The target is transcription elongation factor GreAB, or possibly one domain of it: MKQKLVRQITARLKQQLHTMNEAAKASTEASTGDEGKAEGKYDTRALEASYLAGAQAEQSKALAHSLHVFENLELDDFSPGDPIGPGALVETELDGEISYYLLTPCAGGISIDYELGELTTLSPEAPLYQNLLERSTGDILDDSGMMILEIS

The starting design is a 91-residue minibinder: SKEEEKELFLKIFEKYVEELRDQGYDEVADAIEKLLKEKGLSPKEFTRETFLAILKIGDKNEEGARTLLKLMRKFIRRLRKLRKKIKKLKQ

In silico complex, binder last:
Amino acid sequence: MKQKLVRQITARLKQQLHTMNEAAKASTEASTGDEGKAEGKYDTRALEASYLAGAQAEQSKALAHSLHVFENLELDDFSPGDPIGPGALVETELDGEISYYLLTPCAGGISIDYELGELTTLSPEAPLYQNLLERSTGDILDDSGMMILEIS
Amino acid sequence: SKEEEKELFLKIFEKYVEELRDQGYDEVADAIEKLLKEKGLSPKEFTRETFLAILKIGDKNEEGARTLLKLMRKFIRRLRKLRKKIKKLKQ
């Protein structure tokens, strides 16, 4: 069940990596082509393109790492009485709307349509990830009013 | 219009009441109809209160809570569909 979600998120990561690699390729071409030639005092366009290409290459490495993690990821199932932990799929209600959160080891912030609402991945860096840990079905988060409906 | 939206939301509540009666939950259905007539029902408040009540029932009657959760999820599915339709009309 959760493995289908892992495959969907993995596909989204592949798409993001492809898009980032195409952007980095375009920036590298701008920095090394005729547009990169310096004229006058300083031609900042080529320098800016080179700097952007370097930053995008670092982001692409991070995405590739996340993709590798997800390609080998197996998430444990949770029983109805279990508190939330890493790998949990959490169904919530807030303001009459249902949302889903998947506690993943990395690649937080990916959203997909899922059942009765939107599913968003949360990585440990996310404040919501930390706020959800150890919560049980029926708990209400004090800061938002979010209610936990189901853990799986 | 806002009046048309309110009438559509009321139809979703009425269908939920019908489903409750079909499953034998007449007392719950009566309570909801009374709230509709006397105070109206905010979808947000109704959703929160209903899930709270169902989860508390689960402590004593797990099978009954599952049936009520299925019905409530049907209500939520209809509500989500209506909200999407209204959102498109406002674009």
């Amino acid at each position: 069940m959760k493995q289908k979600l892992v495959r969907q998120i993995t596909a989204r990561l592949k798409q993001q990596l492809h898009t980032m690699n195409e952007a980095a390729k375009a920036s590298t071409e701008a920095s090394t082509g005729d547009e990169g030639k310096a004229e006058g005092k300083y031609d900042t366009r080529a320098l800016e393109a080179s700097y952007l290409a370097g930053a995008q290459a670092e982001q692409s490495k991070a995405l590739a790492h996340s993709l590798h993690v997800f390609e080998n990821l197996e998430l444990d199932d949770f029983s109805p009485g279990d508190p939330i932990g890493p790998g949990a799929l959490v169904e919530t209600e807030l303001d009459g709307e249902i949302s889903y959160y998947l506690l993943t080891p990395c690649a937080g912030g990916i959203s997909i349509d899922y059942e009765l609402g939107e599913l968003t991945t949360l990585s440990p860096e996310a404040p919501l990830y930390q706020n959800l840990l150890e919560r049980s079905t029926g708990d209400i988060l004090d800061d938002s009013g979010m209610m936990i409906l189901e853990i799986s | 219009s806002k009046e048309e939206e309110k009438e559509l939301f009321l139809k979703i509540f009425e269908k939920y009441v019908e489903e409750l009666r079909d499953q034998g939950y007449d007392e719950v259905a009566d309570a909801i109809e009374k709230l509709l007539k006397e105070k109206g029902l905010s979808p947000k408040e109704f959703t929160r209160e209903t899930f709270l009540a169902i989860l508390k029932i689960g402590d004593k009657n797990e099978e009954g809570a599952r049936t009520l959760l299925k019905l409530m999820r049907k209500f939520i599915r209809r509500l989500r569909k209506l909200r999407k339709k209204i959102k498109k009309l406002k674009q």

The site on the target is built from strands and their neighbouring loops. It mixes acidic residues (Glu91, Glu93, Asp95, Glu115, Glu150) with hydrophobic ones (Ile98, Leu116, Met147, Leu149), and the binder meets it with helices 3 and 4. All structures and binding effects here are predictions and may be mistaken. Each mutant is compared with its parent, the best design up to that point.

The first mutant combines R73E, I76F and R80I in helix 4. Arg73 forms salt bridges with target Glu91 and Glu150, and Ile76 grazes target Ile98. Arg80 pairs with the target's Asp113 and hydrogen-bonds to its Leu116 backbone. The result is a large predicted loss, with no reliable binding mode. Placing a carboxylate between two glutamates probably hurts, though the other mutations may contribute.

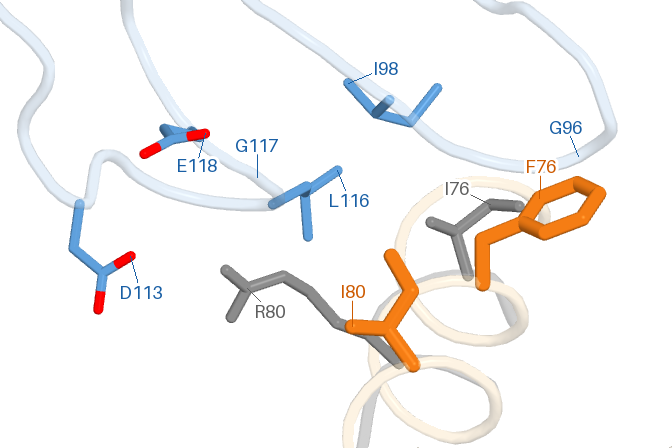
R80I and I76F overlaid on the parent's pose near Ile98, Asp113 and Leu116, with old side chains gray, new ones orange and target residues blue. These views use one predicted model apiece and draw its polar contacts as dashes; the description keeps to bonds found in a majority of the models.

F51N and I76N put asparagine at two hydrophobic positions. Phe51 rests against target Glu93, Ile98, Met147 and Leu149, while Ile76 makes only glancing contact. This mutant ranks far worse and cannot be placed with confidence. Small polar amides would likely leave the target's greasy patch poorly covered.

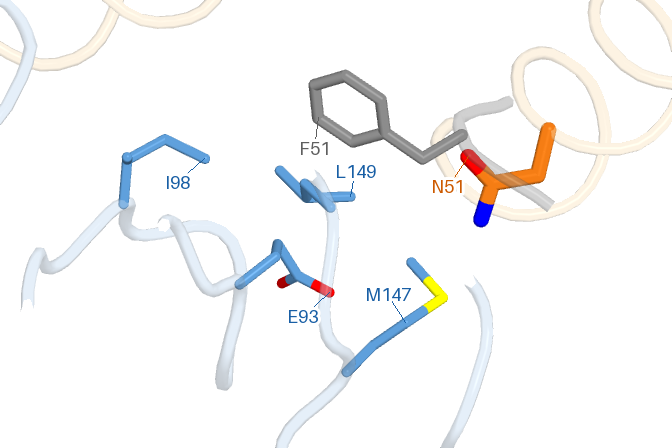
F51N overlaid on the parent's pose beside Glu93, Ile98, Met147 and Leu149.

R48Q alters an arginine that forms a salt bridge with target Glu93, hydrogen-bonds to the backbones of Glu93 and Gly145, and lies against Met147. It is expected to reduce affinity sharply, and no dependable pose emerges. Glutamine can donate hydrogen bonds, but presumably lacks the reach and charge for this network.

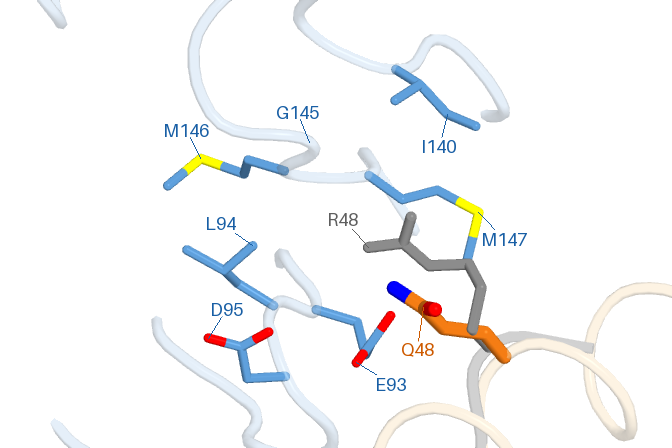
R48Q overlaid on the parent's pose near Glu93, Gly145 and Met147.

R48I gives the same position, with its links to target Glu93 and Gly145, a branched hydrocarbon. It underperforms badly in silico, leaving the pose uncertain. Together, the two substitutions suggest that neither polarity nor hydrophobic bulk alone can replace this arginine.

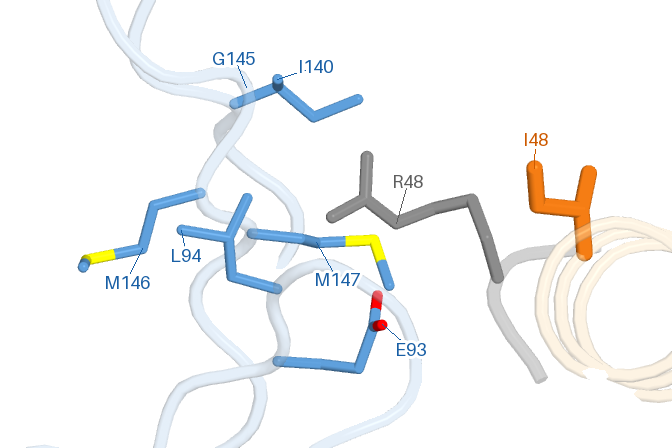
R48I overlaid on the parent's pose near Glu93, Gly145 and Met147.

F51Y adds a hydroxyl to the ring covering target Ile98, Met147 and Leu149, while L79V shortens a leucine that just brushes target Gly96. The pair is predicted to destabilize the complex greatly, and no trustworthy pose remains. Burying a hydroxyl could be costly, although valine also favors helices less than leucine does.

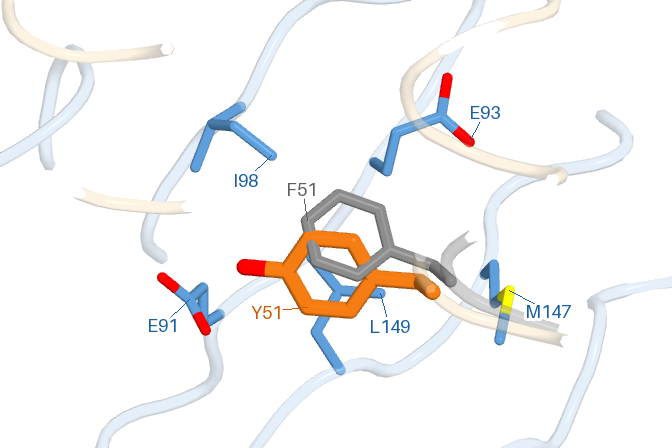
F51Y with Glu93, Ile98, Met147 and Leu149.

Next come K44Q, L52R and R73K. Lys44 leans on target Asp95 and Leu52 on Met147, while Arg73 bridges Glu91 and Glu150 and touches Leu116. The mutant outperforms in silico and becomes the parent. Lys73 keeps the arginine's contacts, Gln44 adds target Gly96, and Arg52 only skims Ile140 and Met147. The binder's Leu55 and Ile76 now settle against target Leu149 and Ile98. Snugger packing may explain the gain, but no single mutation can be credited.

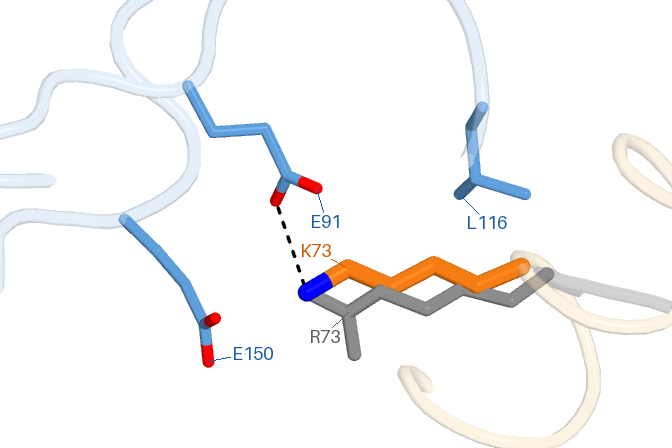
R73K with Glu91, Leu116 and Glu150.

F51Y returns, this time with L55D and K73F. Phe51 and Leu55 both contact target Leu149, and Lys73 holds the two salt bridges. The mutant ranks far worse, without a credible binding mode. It brings polar groups to a hydrophobic patch and removes a positive charge from an acidic one, and either could be damaging.

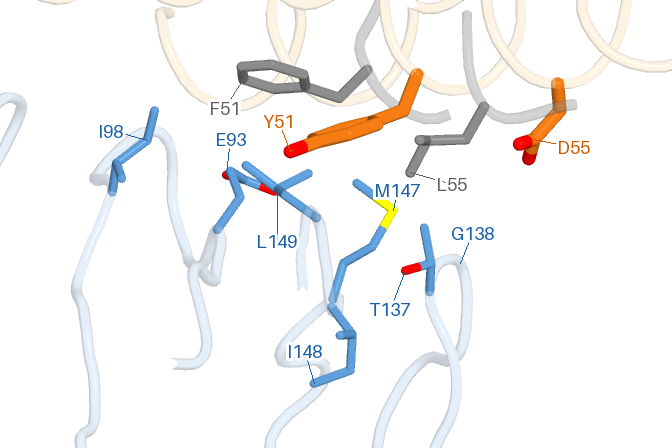
F51Y and L55D overlaid on the parent's pose near Ile98, Met147 and Leu149.

K2T changes a helix 1 residue that has no lasting contact with the target. It brings a predicted gain and is carried forward. Thr2 also stays clear of the target, while the binder's Arg83 gains a salt bridge to target Glu97. The local contacts do not explain the effect, which may be indirect.

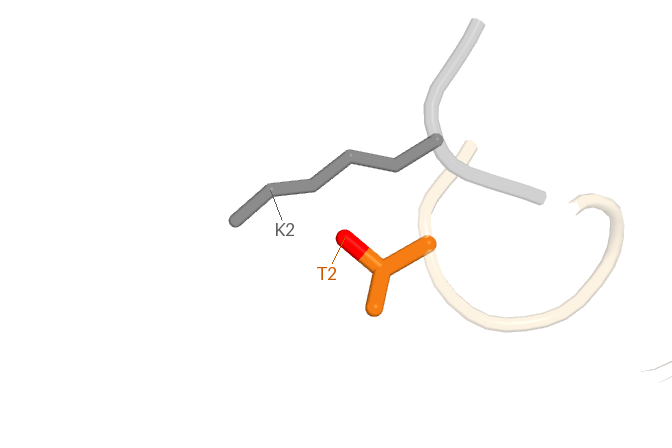
K2T, with no target residue close enough to draw.

F51H, made alone, swaps the phenyl ring on target Glu93, Ile98, Met147 and Leu149 for an imidazole. A steep predicted loss follows, and the binder has no well-defined placement. Histidine is smaller and more polar, so aromatic character by itself seems insufficient here.

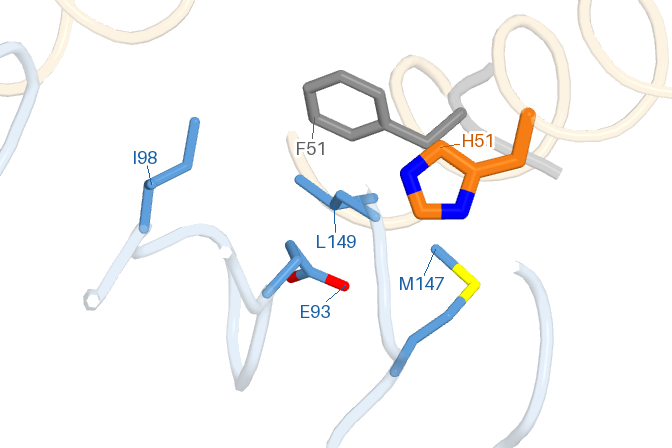
F51H overlaid on the parent's pose beside Glu93, Ile98, Met147 and Leu149.

P43I, A65K and I76L form the next mutant. Pro43 and Ala65 make no steady contact with the target, and Ile76 sits against its Ile98. The combination is expected to reduce affinity substantially. Yet Leu76 still meets target Ile98, and the other two positions remain out of contact, so the interface offers no clear explanation.

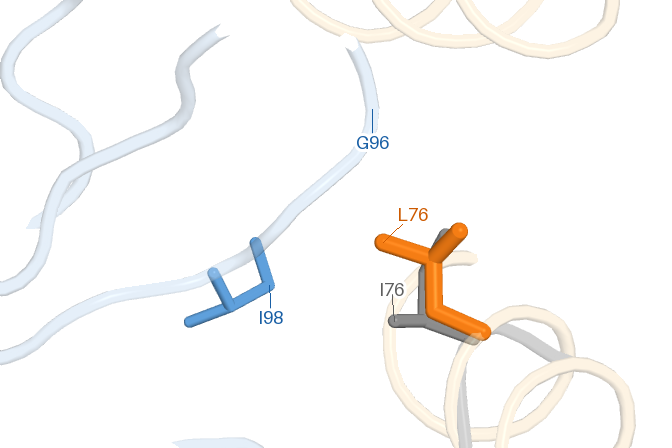
I76L with Gly96 and Ile98.

Q44N, K73R and R83N affect three polar residues. Gln44 touches target Asp95, Lys73 pairs with Glu91 and Glu150, and Arg83 with Glu97. This mutant ranks worse. Asn44 gains a hydrogen bond to the target's Asp95 backbone and Arg73 keeps both bridges, but Asn83 loses hold of the target. The binder's Thr47 and Arg80 also slip away from target Glu93 and Gly117. These losses may outweigh the new bond.

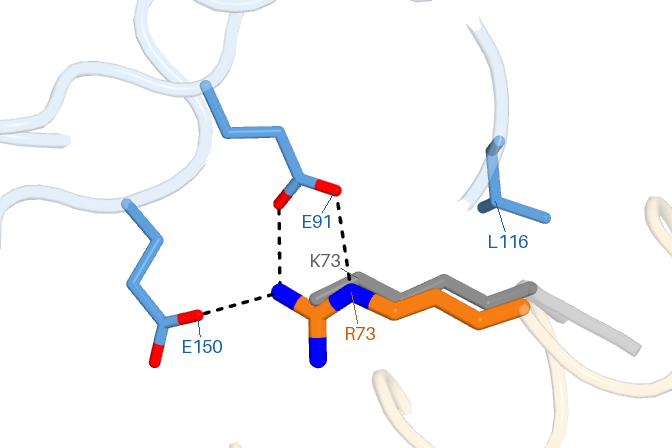
K73R with Glu91, Leu116 and Glu150.

R48K, R80Q and R83L replace three arginines. Arg48 engages target Glu93 and Gly145, Arg80 bonds to the Leu116 backbone, and Arg83 pairs with Glu97. The mutant is predicted to destabilize the complex severely, and its pose is unresolved. Lysine keeps the charge at 48 but may not span the same hydrogen bonds as a guanidinium group. The two accompanying mutations prevent a firm conclusion.

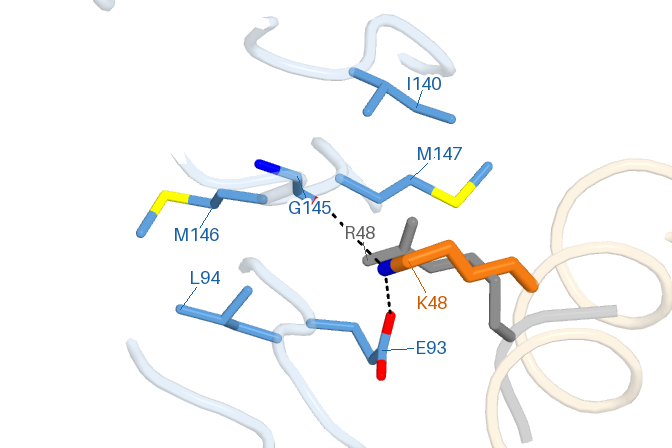
R48K with Glu93, Gly145 and Met147.

In F51M, L55V and R77E, the original Phe51 covers the target's hydrophobic patch, Leu55 touches its Thr137 and Leu149, and Arg77 lies along its Leu116. The trio underperforms heavily in silico, giving no convincing pose. Methionine and valine preserve hydrophobicity but change shape, and Glu77 would face an acidic loop. Any of these could matter.

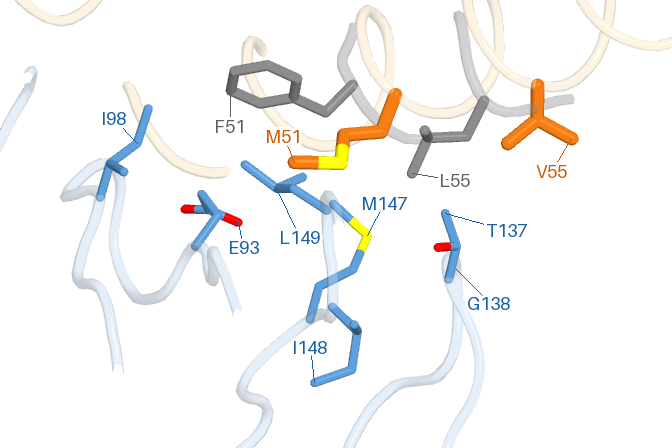
F51M and L55V overlaid on the parent's pose near Ile98, Thr137, Met147 and Leu149.

T47L enlarges a threonine tucked against target Glu93 and Gly96, and L69Q alters a leucine that grazes target Glu150. The predicted loss is large, and no firm placement is found. Leucine may crowd the close approach to the glycine, though the effect of Gln69 cannot be separated out.

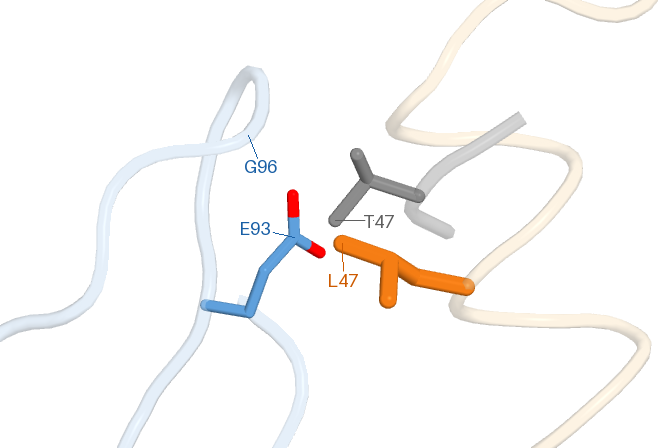
T47L with Glu93 and Gly96.

K39E and R66M change a loop residue and a helix 4 residue, neither in steady contact with the target. The pair is expected to enhance affinity and becomes the new parent. Glu39 stays off the interface, while Met66 now lies against target Glu150. The binder's Lys73 nestles against target Glu91, and Arg77 gains a salt bridge to Glu115. In exchange, the bridge from Arg83 disappears, along with some packing by Thr47 and Arg80. Helix 4 may be better seated overall, though either mutation could be responsible.

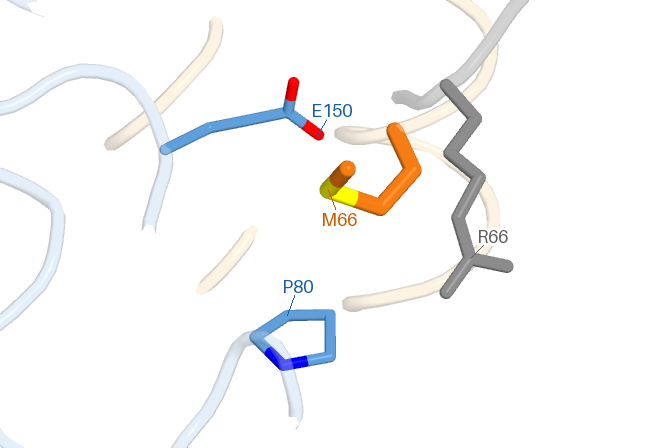
R66M with Pro80 and Glu150.

A65K is now tried alone, at an alanine with no persistent target contact. It ranks far worse. Lys65 does not engage the target either, but the binder's Arg48 loses its hydrogen bond to the target's Glu93 backbone, and Leu55 and Ile76 lose their packing. The larger side chain may disturb how the binder's helices fit together, which could also account for the earlier mutant containing A65K.

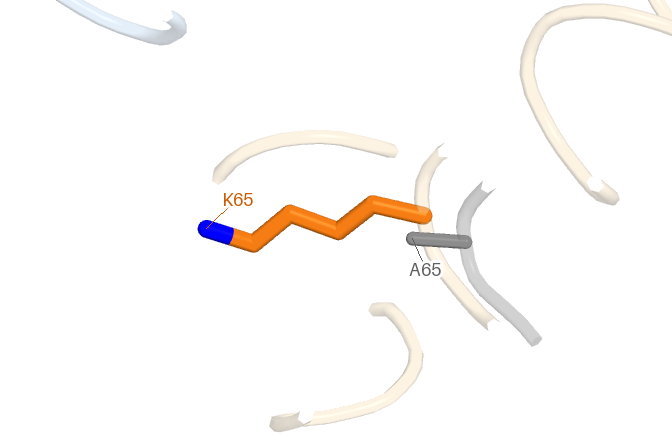
A65K, with no target residue close enough to draw.

D22E, Q44K and L69V follow. Asp22 is away from the interface, Gln44 contacts target Asp95 and Gly96, and Leu69 rests on target Glu150. The mutant is predicted to destabilize the complex markedly and lacks a reliable pose. Lys44 was compatible with the starting pose, so shortening Leu69 is a plausible cause, but it is not tested alone.

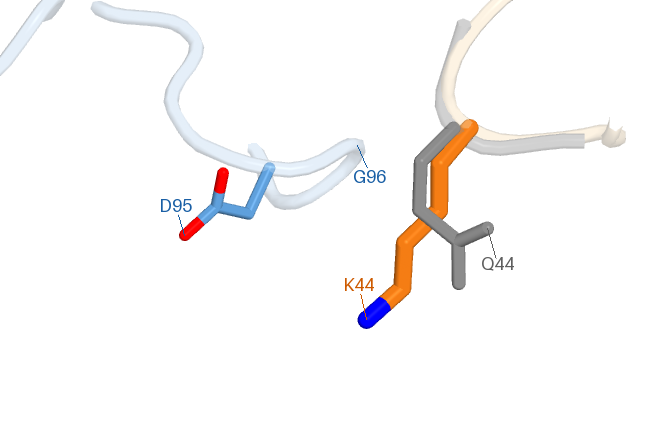
Q44K with Asp95 and Gly96.

The best design overall carries K2T, K39E, K44Q, L52R, R66M and R73K. It ranks far better than the start, and its interface is modelled with confidence: STEEEKELFLKIFEKYVEELRDQGYDEVADAIEKLLKEEGLSPQEFTRETFRAILKIGDKNEEGAMTLLKLMKKFIRRLRKLRKKIKKLKQ

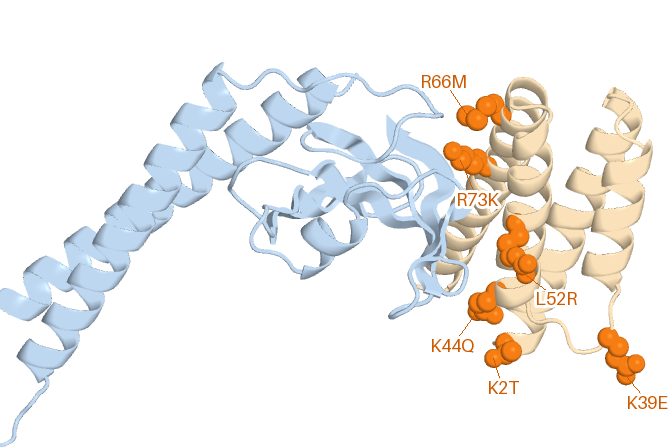
The final complex, with the target pale blue, the binder pale orange and the side chains that differ from the start as orange spheres.

For this target, the predictions favor a hydrophobic centre flanked by positive charges. The clearest preferences are for binder Arg48, which ties target Glu93 to the Gly145 backbone, and Phe51, which covers target Ile98 and Leu149. Every mutant altering either ranks far worse. Binder Leu55 and Ile76 extend that hydrophobic cover.

With less certainty, since these positions change only in combination, the predictions favor lysine or arginine at binder position 73 for target Glu91 and Glu150, Arg77 for Glu115, and Arg80 for the Leu116 backbone. At the rim, the binder's Gln44 and compact Thr47 suit the target's Gly96 loop, while Met66 and Leu69 lie along its Glu150. The changes to avoid appear to be polar groups on the hydrophobic patch, acids facing the target's glutamates, and lysine in place of binder Ala65, even though that residue makes no steady contact with the target.